Interviewer: The target is the molecular chaperone TorD from Desulfobulbales.

Target sequence: MEKTDSNVAGIYGLLATFFAREIDLKQLEMLRNPEFRDLLETLGVNLGDDFFKRDATLLLEDLAVEFATLFIGPGNFISPHESVHRPRDDGDYGKLWGADTVAVKKFIEATGLAYRPEFGGMPDHIAAEFEFVQKIEERMETARSDGDQDLAENLKSIKNRFLTEHLLAWGPGLMDKIMTNATLPFYREIAALAKNFLQQEGELIQQQAVK

Starting minibinder: MSNFIDIISREELEELLDELEELSKELIKAIKNSDSSNEELIEKIEKLIDLAIDLAKKIKDDDDDDDDDDDDDDLELFFFALMLLQLIYYFIVR

Structure prediction before any mutation:
């Protein structure tokens, strides 16, 4: 009945992919597929005629420049790191590995997952945070398939805490900044999708907390 | 490294194909449960599923030509297509 939880790992993975690096030619050709275009437009995602009709090499170059303008610099770029966007209230932001480290360490010991992201060892990069949740979701599905309900519930608690304390605390705001500063439709539309998805994940957490 | 395809097991690829089949069934079911029986939308989804199957077939055919960066790219593209289908499914059923 409620099997939608098993599908969200791929959504987190896709968002991690889009924000980790520039899209490449094979990804562009997949996105240019007319059936994907039509389905995305049915959902309100409109990448615009230029995305589909321009010379692919020139479009990829413009998208790479926009990725750099948005996330790398120089200039007034938007840092893709949580620590830049979070004011420090009641003390230090704390390491991502602070109070959550015990729960994550137990998760790693149970699954063997090493989640040191390849983003220069910066676990607070938006793509790394998406990827972390993707990996938790994959482990939850494996635990359910193995019949290990206690592990699945513990992983769900870890996911919900990470979302509440980290990814949801800054991710939707980051998506707003991307939408304001993007000059091409691609990153603007991906950010709008990401924000919508993150808001729905937050609503699910609130529904589950009411019991 | 350069032979990523040789690392993935046949069992893992079959599990991914099973996941794709389940996703396709659920996606078609969700569209039929909407207030429009949209045969054109179903046809589009079936074509996208066929695209993903063709990518998986290229991976399974394992005729390793001498220079096989393409097989790693095909696996990555297969996962990209699968993730796009999962995104579409999520927003259709929301």
């Amino acid at each position: 009945m409620e099997k939608t939880d098993s599908n969200v790992a791929g959504i987190y993975g896709l968002l991690a992919t889009f924000f980790a690096r520039e899209i490449d030619l094979k990804q562009l050709e997949m996105l240019r597929n007319p059936e994907f275009r039509d389905l995305l437009e049915t959902l309100g995602v409109n990448l615009g005629d230029d995305f589909f009709k321009r010379d692919a090499t020139l479009l990829l170059e413009d998208l790479a420049v926009e990725f750099a303008t948005l996330f790398i610099g120089p200039g007034n770029f938007i840092s893709p790191h949580e620590s830049v966007h979070r004011p420090r209230d009641d003390g230090d932001y704390g390491k991502l590995w602070g109070a959550d480290t015990v729960a994550v360490k137990k998760f790693i010991e149970a699954t063997g997952l090493a989640y040191r992201p390849e983003f220069g060892g910066m676990p607070d990069h938006i793509a790394a945070e998406f990827e972390f949740v993707q990996k938790i979701e994959e482990r939850m599905e494996t635990a359910r398939s193995d019949g290990d309900q206690d592990l699945a519930e513990n992983l769900k608690s870890i996911k919900n805490r990470f979302l509440t304390e980290h990814l949801l605390a800054w991710g939707p705001g980051l998506m707003d900044k991307i939408m304001t500063n993007a000059t091409l439709p691609f990153y603007r539309e991906i950010a709008a999708l990401a924000k919508n998805f993150l808001q729905q994940e937050g609503e699910l957490i609130q529904q589950q907390a009411v019991k | 490294m350069s032979n990523f395809i040789d690392i993935i097991s046949r069992e893992e690829l079959e599990e991914l194909l099973d996941e794709l089949e389940e996703l396709s069934k659920e996606l078609i079911k969700a569209i039929k449960n909407s207030d429009s029986s949209n045969e054109e939308l179903i046809e589009k989804i079936e074509k996208l599923i066929d695209l993903a199957i063709d990518l998986a077939k290229k991976i399974k055919d394992d005729d390793d030509d001498d220079d096989d960066d393409d097989d790693d790219d095909d696996l990555e593209l297969f996962f990209f297509a699968l993730m796009l289908l999962q995104l579409i499914y999520y927003f259709i059923v929301r």

Designer: Every structure and outcome here is a computed prediction, with nothing measured in a lab.

Interviewer: What does the binder substitution L82V do?

Designer: It is predicted to stabilize the complex, so it becomes the running best. Neither leucine nor valine at this helix 3 position keeps a contact with the target. Elsewhere, binder K44 gains a salt bridge to target E35 and binder Y89 leaves target N7, but the contacts offer no direct explanation.

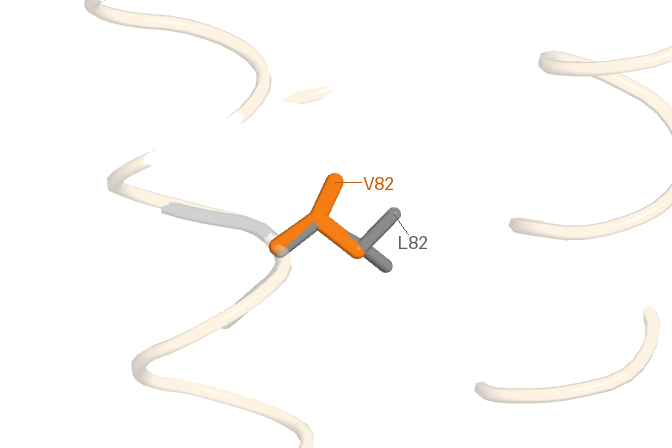
L82V, with the old side chain gray and the new one orange; target residues, blue in close-ups, are too distant to appear. Throughout, dashed lines are the polar contacts of just the one model drawn; only those that persist from model to model count as bonds in the text.

Interviewer: With V82 in place, what about I45L, K47T and I88L?

Designer: Together they are predicted to destabilize the complex and are dropped. In helix 2, position 45 still rests on target L39, while threonine at 47 touches target E35 without lysine's salt bridge. In helix 3, leucine at 88 trades target L43 for L40. The lost charge pair is a plausible cause, though it isn't isolated.

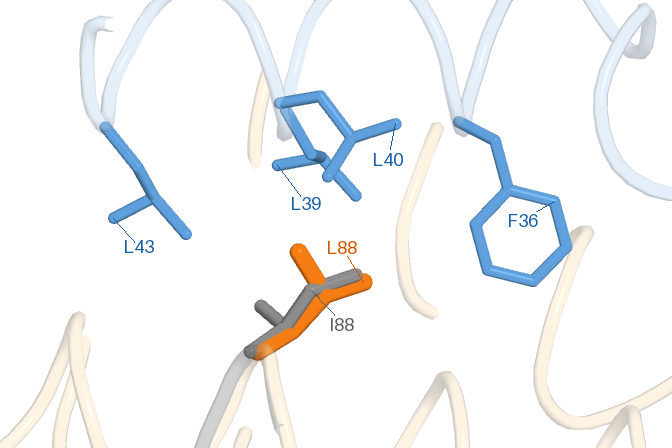
I88L beside target F36, L39, L40 and L43.

Interviewer: How do L84M, Y90F and F91L fare, all in helix 3?

Designer: This candidate is predicted to stabilize the complex greatly and becomes the running best. Methionine at 84 exchanges target L14 for M30, keeping L31 and F36. Phenylalanine at 90 gives up target V8 and the hydrogen bond to Q200, but lies against I11, N196, F197 and Q200. Leucine at 91 swaps target F197 for V45, keeping L43 and L193. Binder Q86 also gains a hydrogen bond to the backbone of target G10. The new side chains may fit this largely nonpolar surface better, but none can take the credit alone.

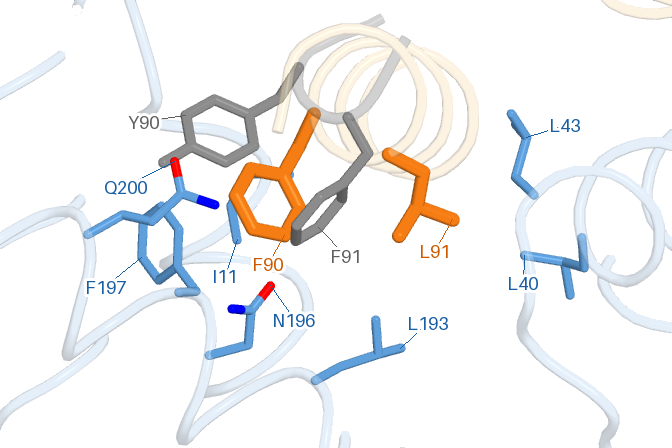
Y90F and F91L among target I11, L43, L193, N196, F197 and Q200.

Interviewer: What happens on adding E21K, I53R and I88L?

Designer: Predicted stability is essentially unchanged, so the running best stays. Binder positions 21 and 53 make no lasting target contact before or after. Leucine at 88 keeps target F36 and L39 while losing L43, which suggests that a similarly sized hydrophobic residue is tolerable there.

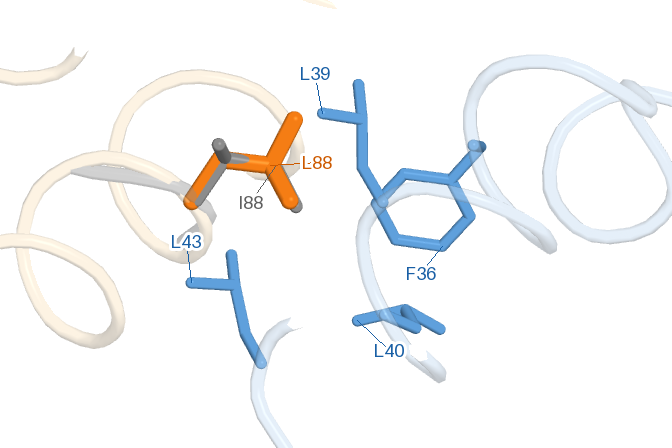
I88L with target F36, L39, L40 and L43.

Interviewer: And I88L combined with I28V and I92K?

Designer: That set is predicted to destabilize the complex severely and is discarded. The binder sits differently, with its V28, in helix 1, now meeting target D38 and L39, and its L88 leaving target F36. Position 92 still touches target L43, but now sets a charged residue against a nonpolar one. Since I88L appeared in a neutral candidate, I suspect the lysine, though I28V may contribute.

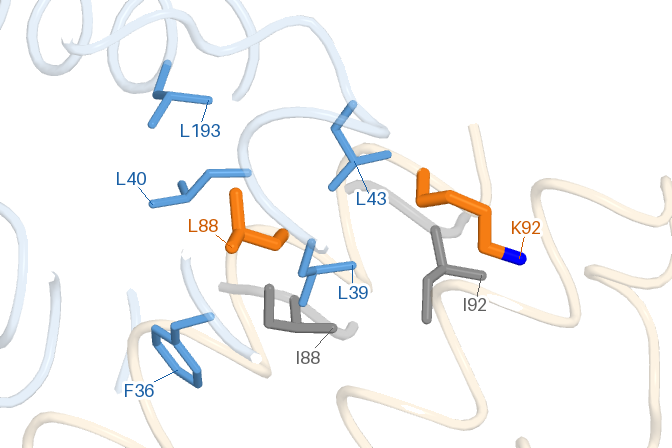
I88L and I92K near target F36, L39, L40, L43 and L193.

Interviewer: What comes of S24I, I53R and L77Y?

Designer: They are predicted to destabilize the complex sharply, so none is kept. Previously unengaged, binder position 24 now meets target E35, F36 and L39, and position 53 forms a salt bridge with target E141. In helix 3, leucine at 77 lay against target K26 and M30; tyrosine leaves K26, reaches F36 and hydrogen bonds to N33. New contacts need not mean a better fit.

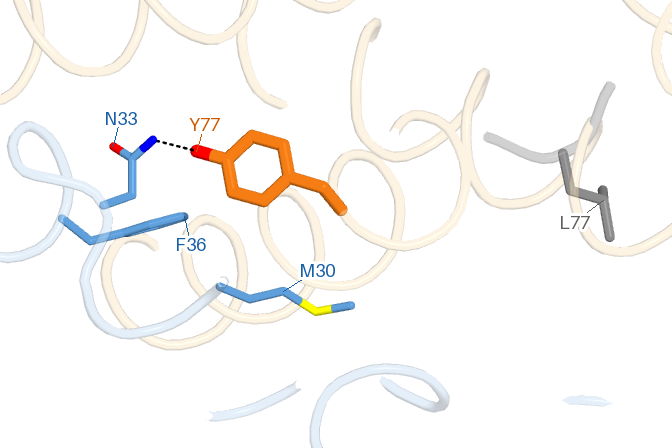
L77Y near target M30, N33 and F36, with the old binder laid onto the new pose.

Interviewer: Suppose L77Y comes with M1S and I28V instead?

Designer: Strong destabilization is again predicted, and the running best stands. Serine at the binder's first position loses a glancing contact with target R116, and position 28 stays off the target. Tyrosine keeps leucine's partners, target K26 and M30, yet binder M84 loses M30. The ring may crowd that area, although the contacts alone don't explain so large a drop.

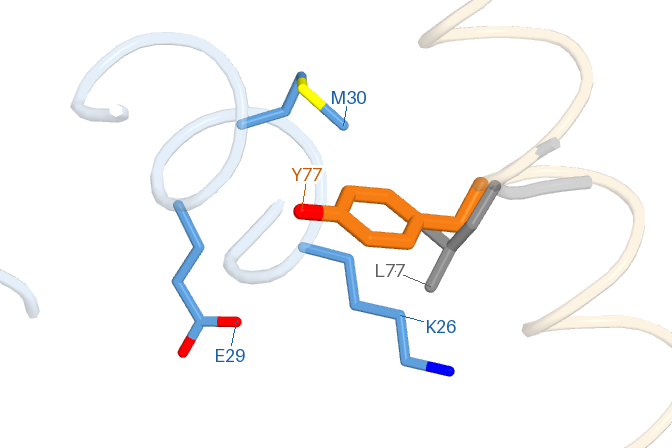
L77Y beside target K26, E29 and M30.

Interviewer: What does M83G do alone?

Designer: It is predicted to destabilize the complex and is not retained. This helix 3 methionine covers target G10, G13 and L14, whereas glycine only grazes G10, I11 and L14. The target's glycines presumably leave a hollow that a long side chain fills. Glycine also tends to weaken helices.

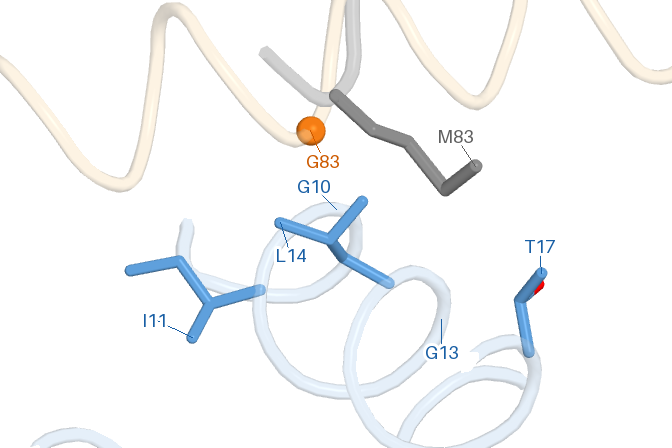
M83G facing target G10, I11, G13, L14 and T17.

Interviewer: How about K44H, M84T and Q86L?

Designer: These are predicted to destabilize the complex heavily and are set aside. The binder cannot be placed reliably, so its new contacts are unknown. Previously, its K44 formed a salt bridge with target D38, its M84 lay against target M30, L31 and F36, and its Q86 bonded to the backbone of target G10. Disrupting any of these could matter.

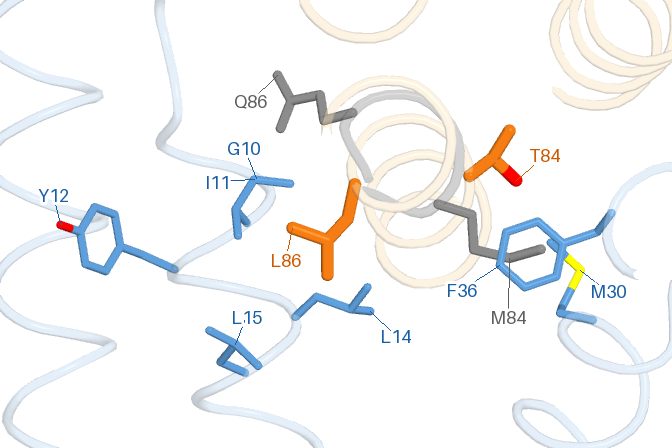
Q86L and M84T laid onto the earlier design's pose, near target G10, I11, L14, M30 and F36.

Interviewer: What is the outcome for E14K, L48A and M83G?

Designer: The trio is predicted to destabilize the complex, leaving the running best in place. Binder position 14 stays clear of the target, and alanine at 48 still touches target F36. Glycine at 83 again only skims the patch around target G10 and L14, which may be enough to explain the loss.

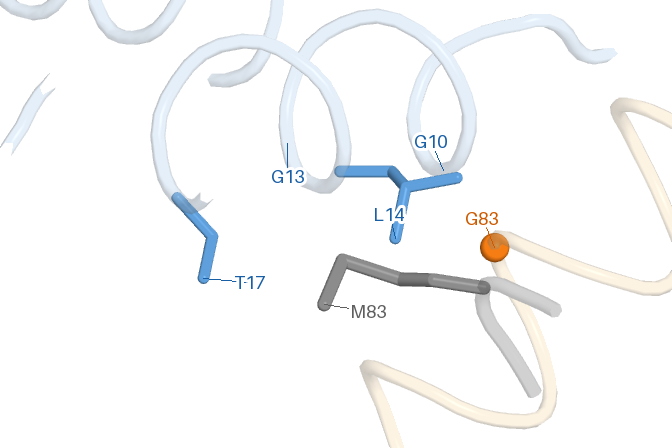
M83G opposite target G10, G13, L14 and T17.

Interviewer: And K44R, F80D and L87E?

Designer: A large destabilization is predicted, with no dependable placement of the binder, so they are rejected. In the running best, binder F80 nestles among target L14, F18, Q27, M30 and L31, and binder L87 against target I11, L14 and L193. Burying carboxylates there is probably costly. Arginine at 44 preserves the positive charge near target D38, making it a less likely cause.

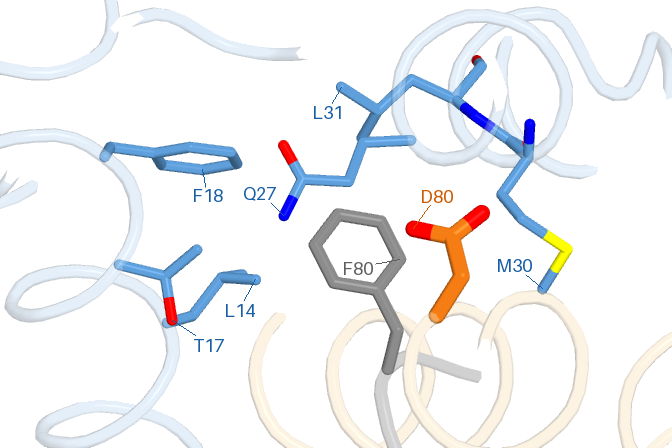
F80D laid onto the earlier design's pose, among target L14, T17, F18, Q27, M30 and L31.

Interviewer: Where do E19A, L48V and I88V lead?

Designer: They are predicted to destabilize the complex markedly and go no further. Alanine at 19 removes a negative charge near target E141, which looks helpful in principle. But the binder shifts: valine at 48 adds target E35 and L39 to F36, while valine at 88 loses F36. Shorter side chains may seat the helices less well around that ring.

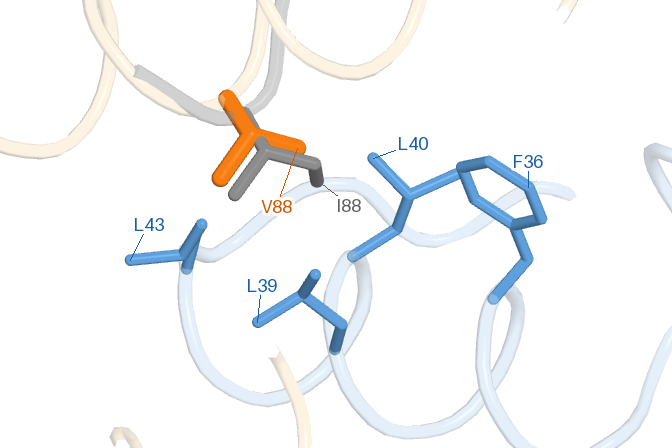
I88V next to target F36, L39, L40 and L43.

Interviewer: What about L51F, L77Y and M83A?

Designer: This candidate is predicted to destabilize the complex greatly and is dropped. In a shifted pose, position 51 loses target M30, tyrosine at 77 trades target K26 for F36 and a hydrogen bond to N33, and alanine at 83 loses target G13. Both added bulk near target M30 and thinner coverage of the glycine patch could contribute.

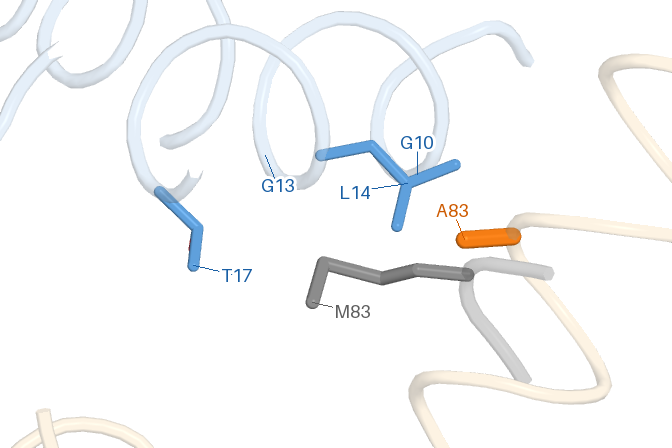
M83A by target G10, G13, L14 and T17.

Interviewer: How does Q86I fare by itself?

Designer: It is predicted to destabilize the complex severely, so glutamine stays. No trustworthy pose emerges. Isoleucine's side chain cannot replace glutamine's hydrogen bond to the backbone of target G10, and neither could the earlier leucine's, which suggests that this polar contact helps position the binder.

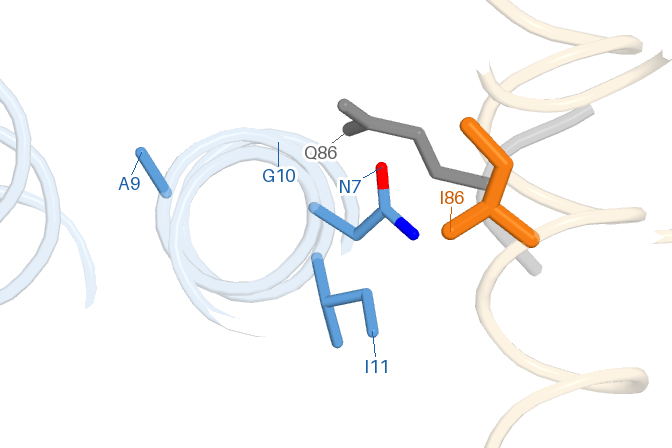
Q86I near target N7, A9, G10 and I11.

Interviewer: And L77F?

Designer: Alone, it is predicted to destabilize the complex strongly, and leucine is kept. Phenylalanine holds target M30 but leaves K26 for N33 and F36. The binder moves, and its K44 loses the salt bridge to target D38. Together with the tyrosine candidates, this suggests that an aromatic ring fits poorly here.

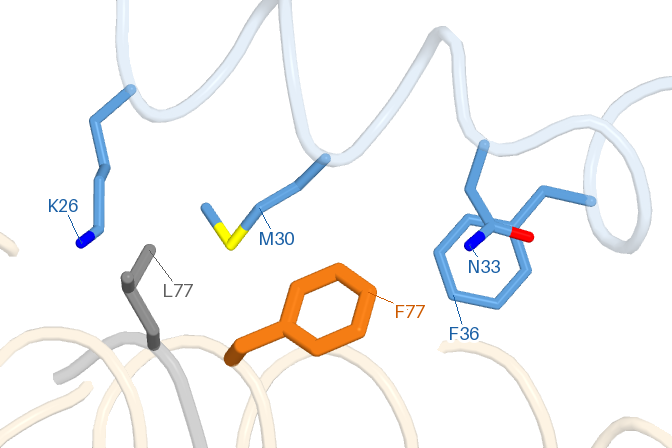
L77F with target K26, M30, N33 and F36.

Interviewer: Which design is best overall?

Designer: The one carrying L82V, L84M, Y90F and F91L. It is predicted to form a far more stable complex than the starting design, with a confidently modelled interface.

Final sequence: MSNFIDIISREELEELLDELEELSKELIKAIKNSDSSNEELIEKIEKLIDLAIDLAKKIKDDDDDDDDDDDDDDLELFFFAVMMLQLIYFLIVR

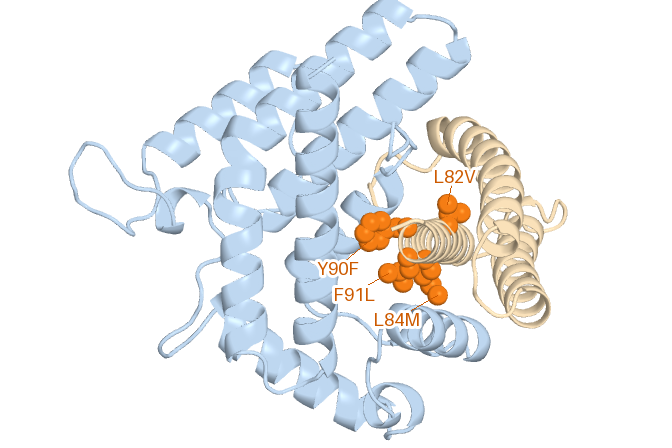
The final complex, with the target pale blue, the binder pale orange and side chains that differ from the start as orange spheres.

Interviewer: What does this target want from a binder?

Designer: The predictions favor a hydrophobic face on binder helix 3: leucine at 77, phenylalanine at 80, methionine at 83 over the target's glycines, leucine at 87, isoleucine or perhaps leucine at 88, and isoleucine at 92. Binder M84, F90 and L91 are favored as a group, and V82 helps without steady contact. Polar support comes from binder Q86 bonding to the backbone of target G10, and from helix 2 lysines 44 and 47 pairing with target D38 and E35.

They disfavor aromatic rings at 77, glycine at 83 and nonpolar replacements at 86. Less certainly, because those substitutions came in groups, they argue against charges at 80, 87 or 92 and against shortening the side chains around target F36.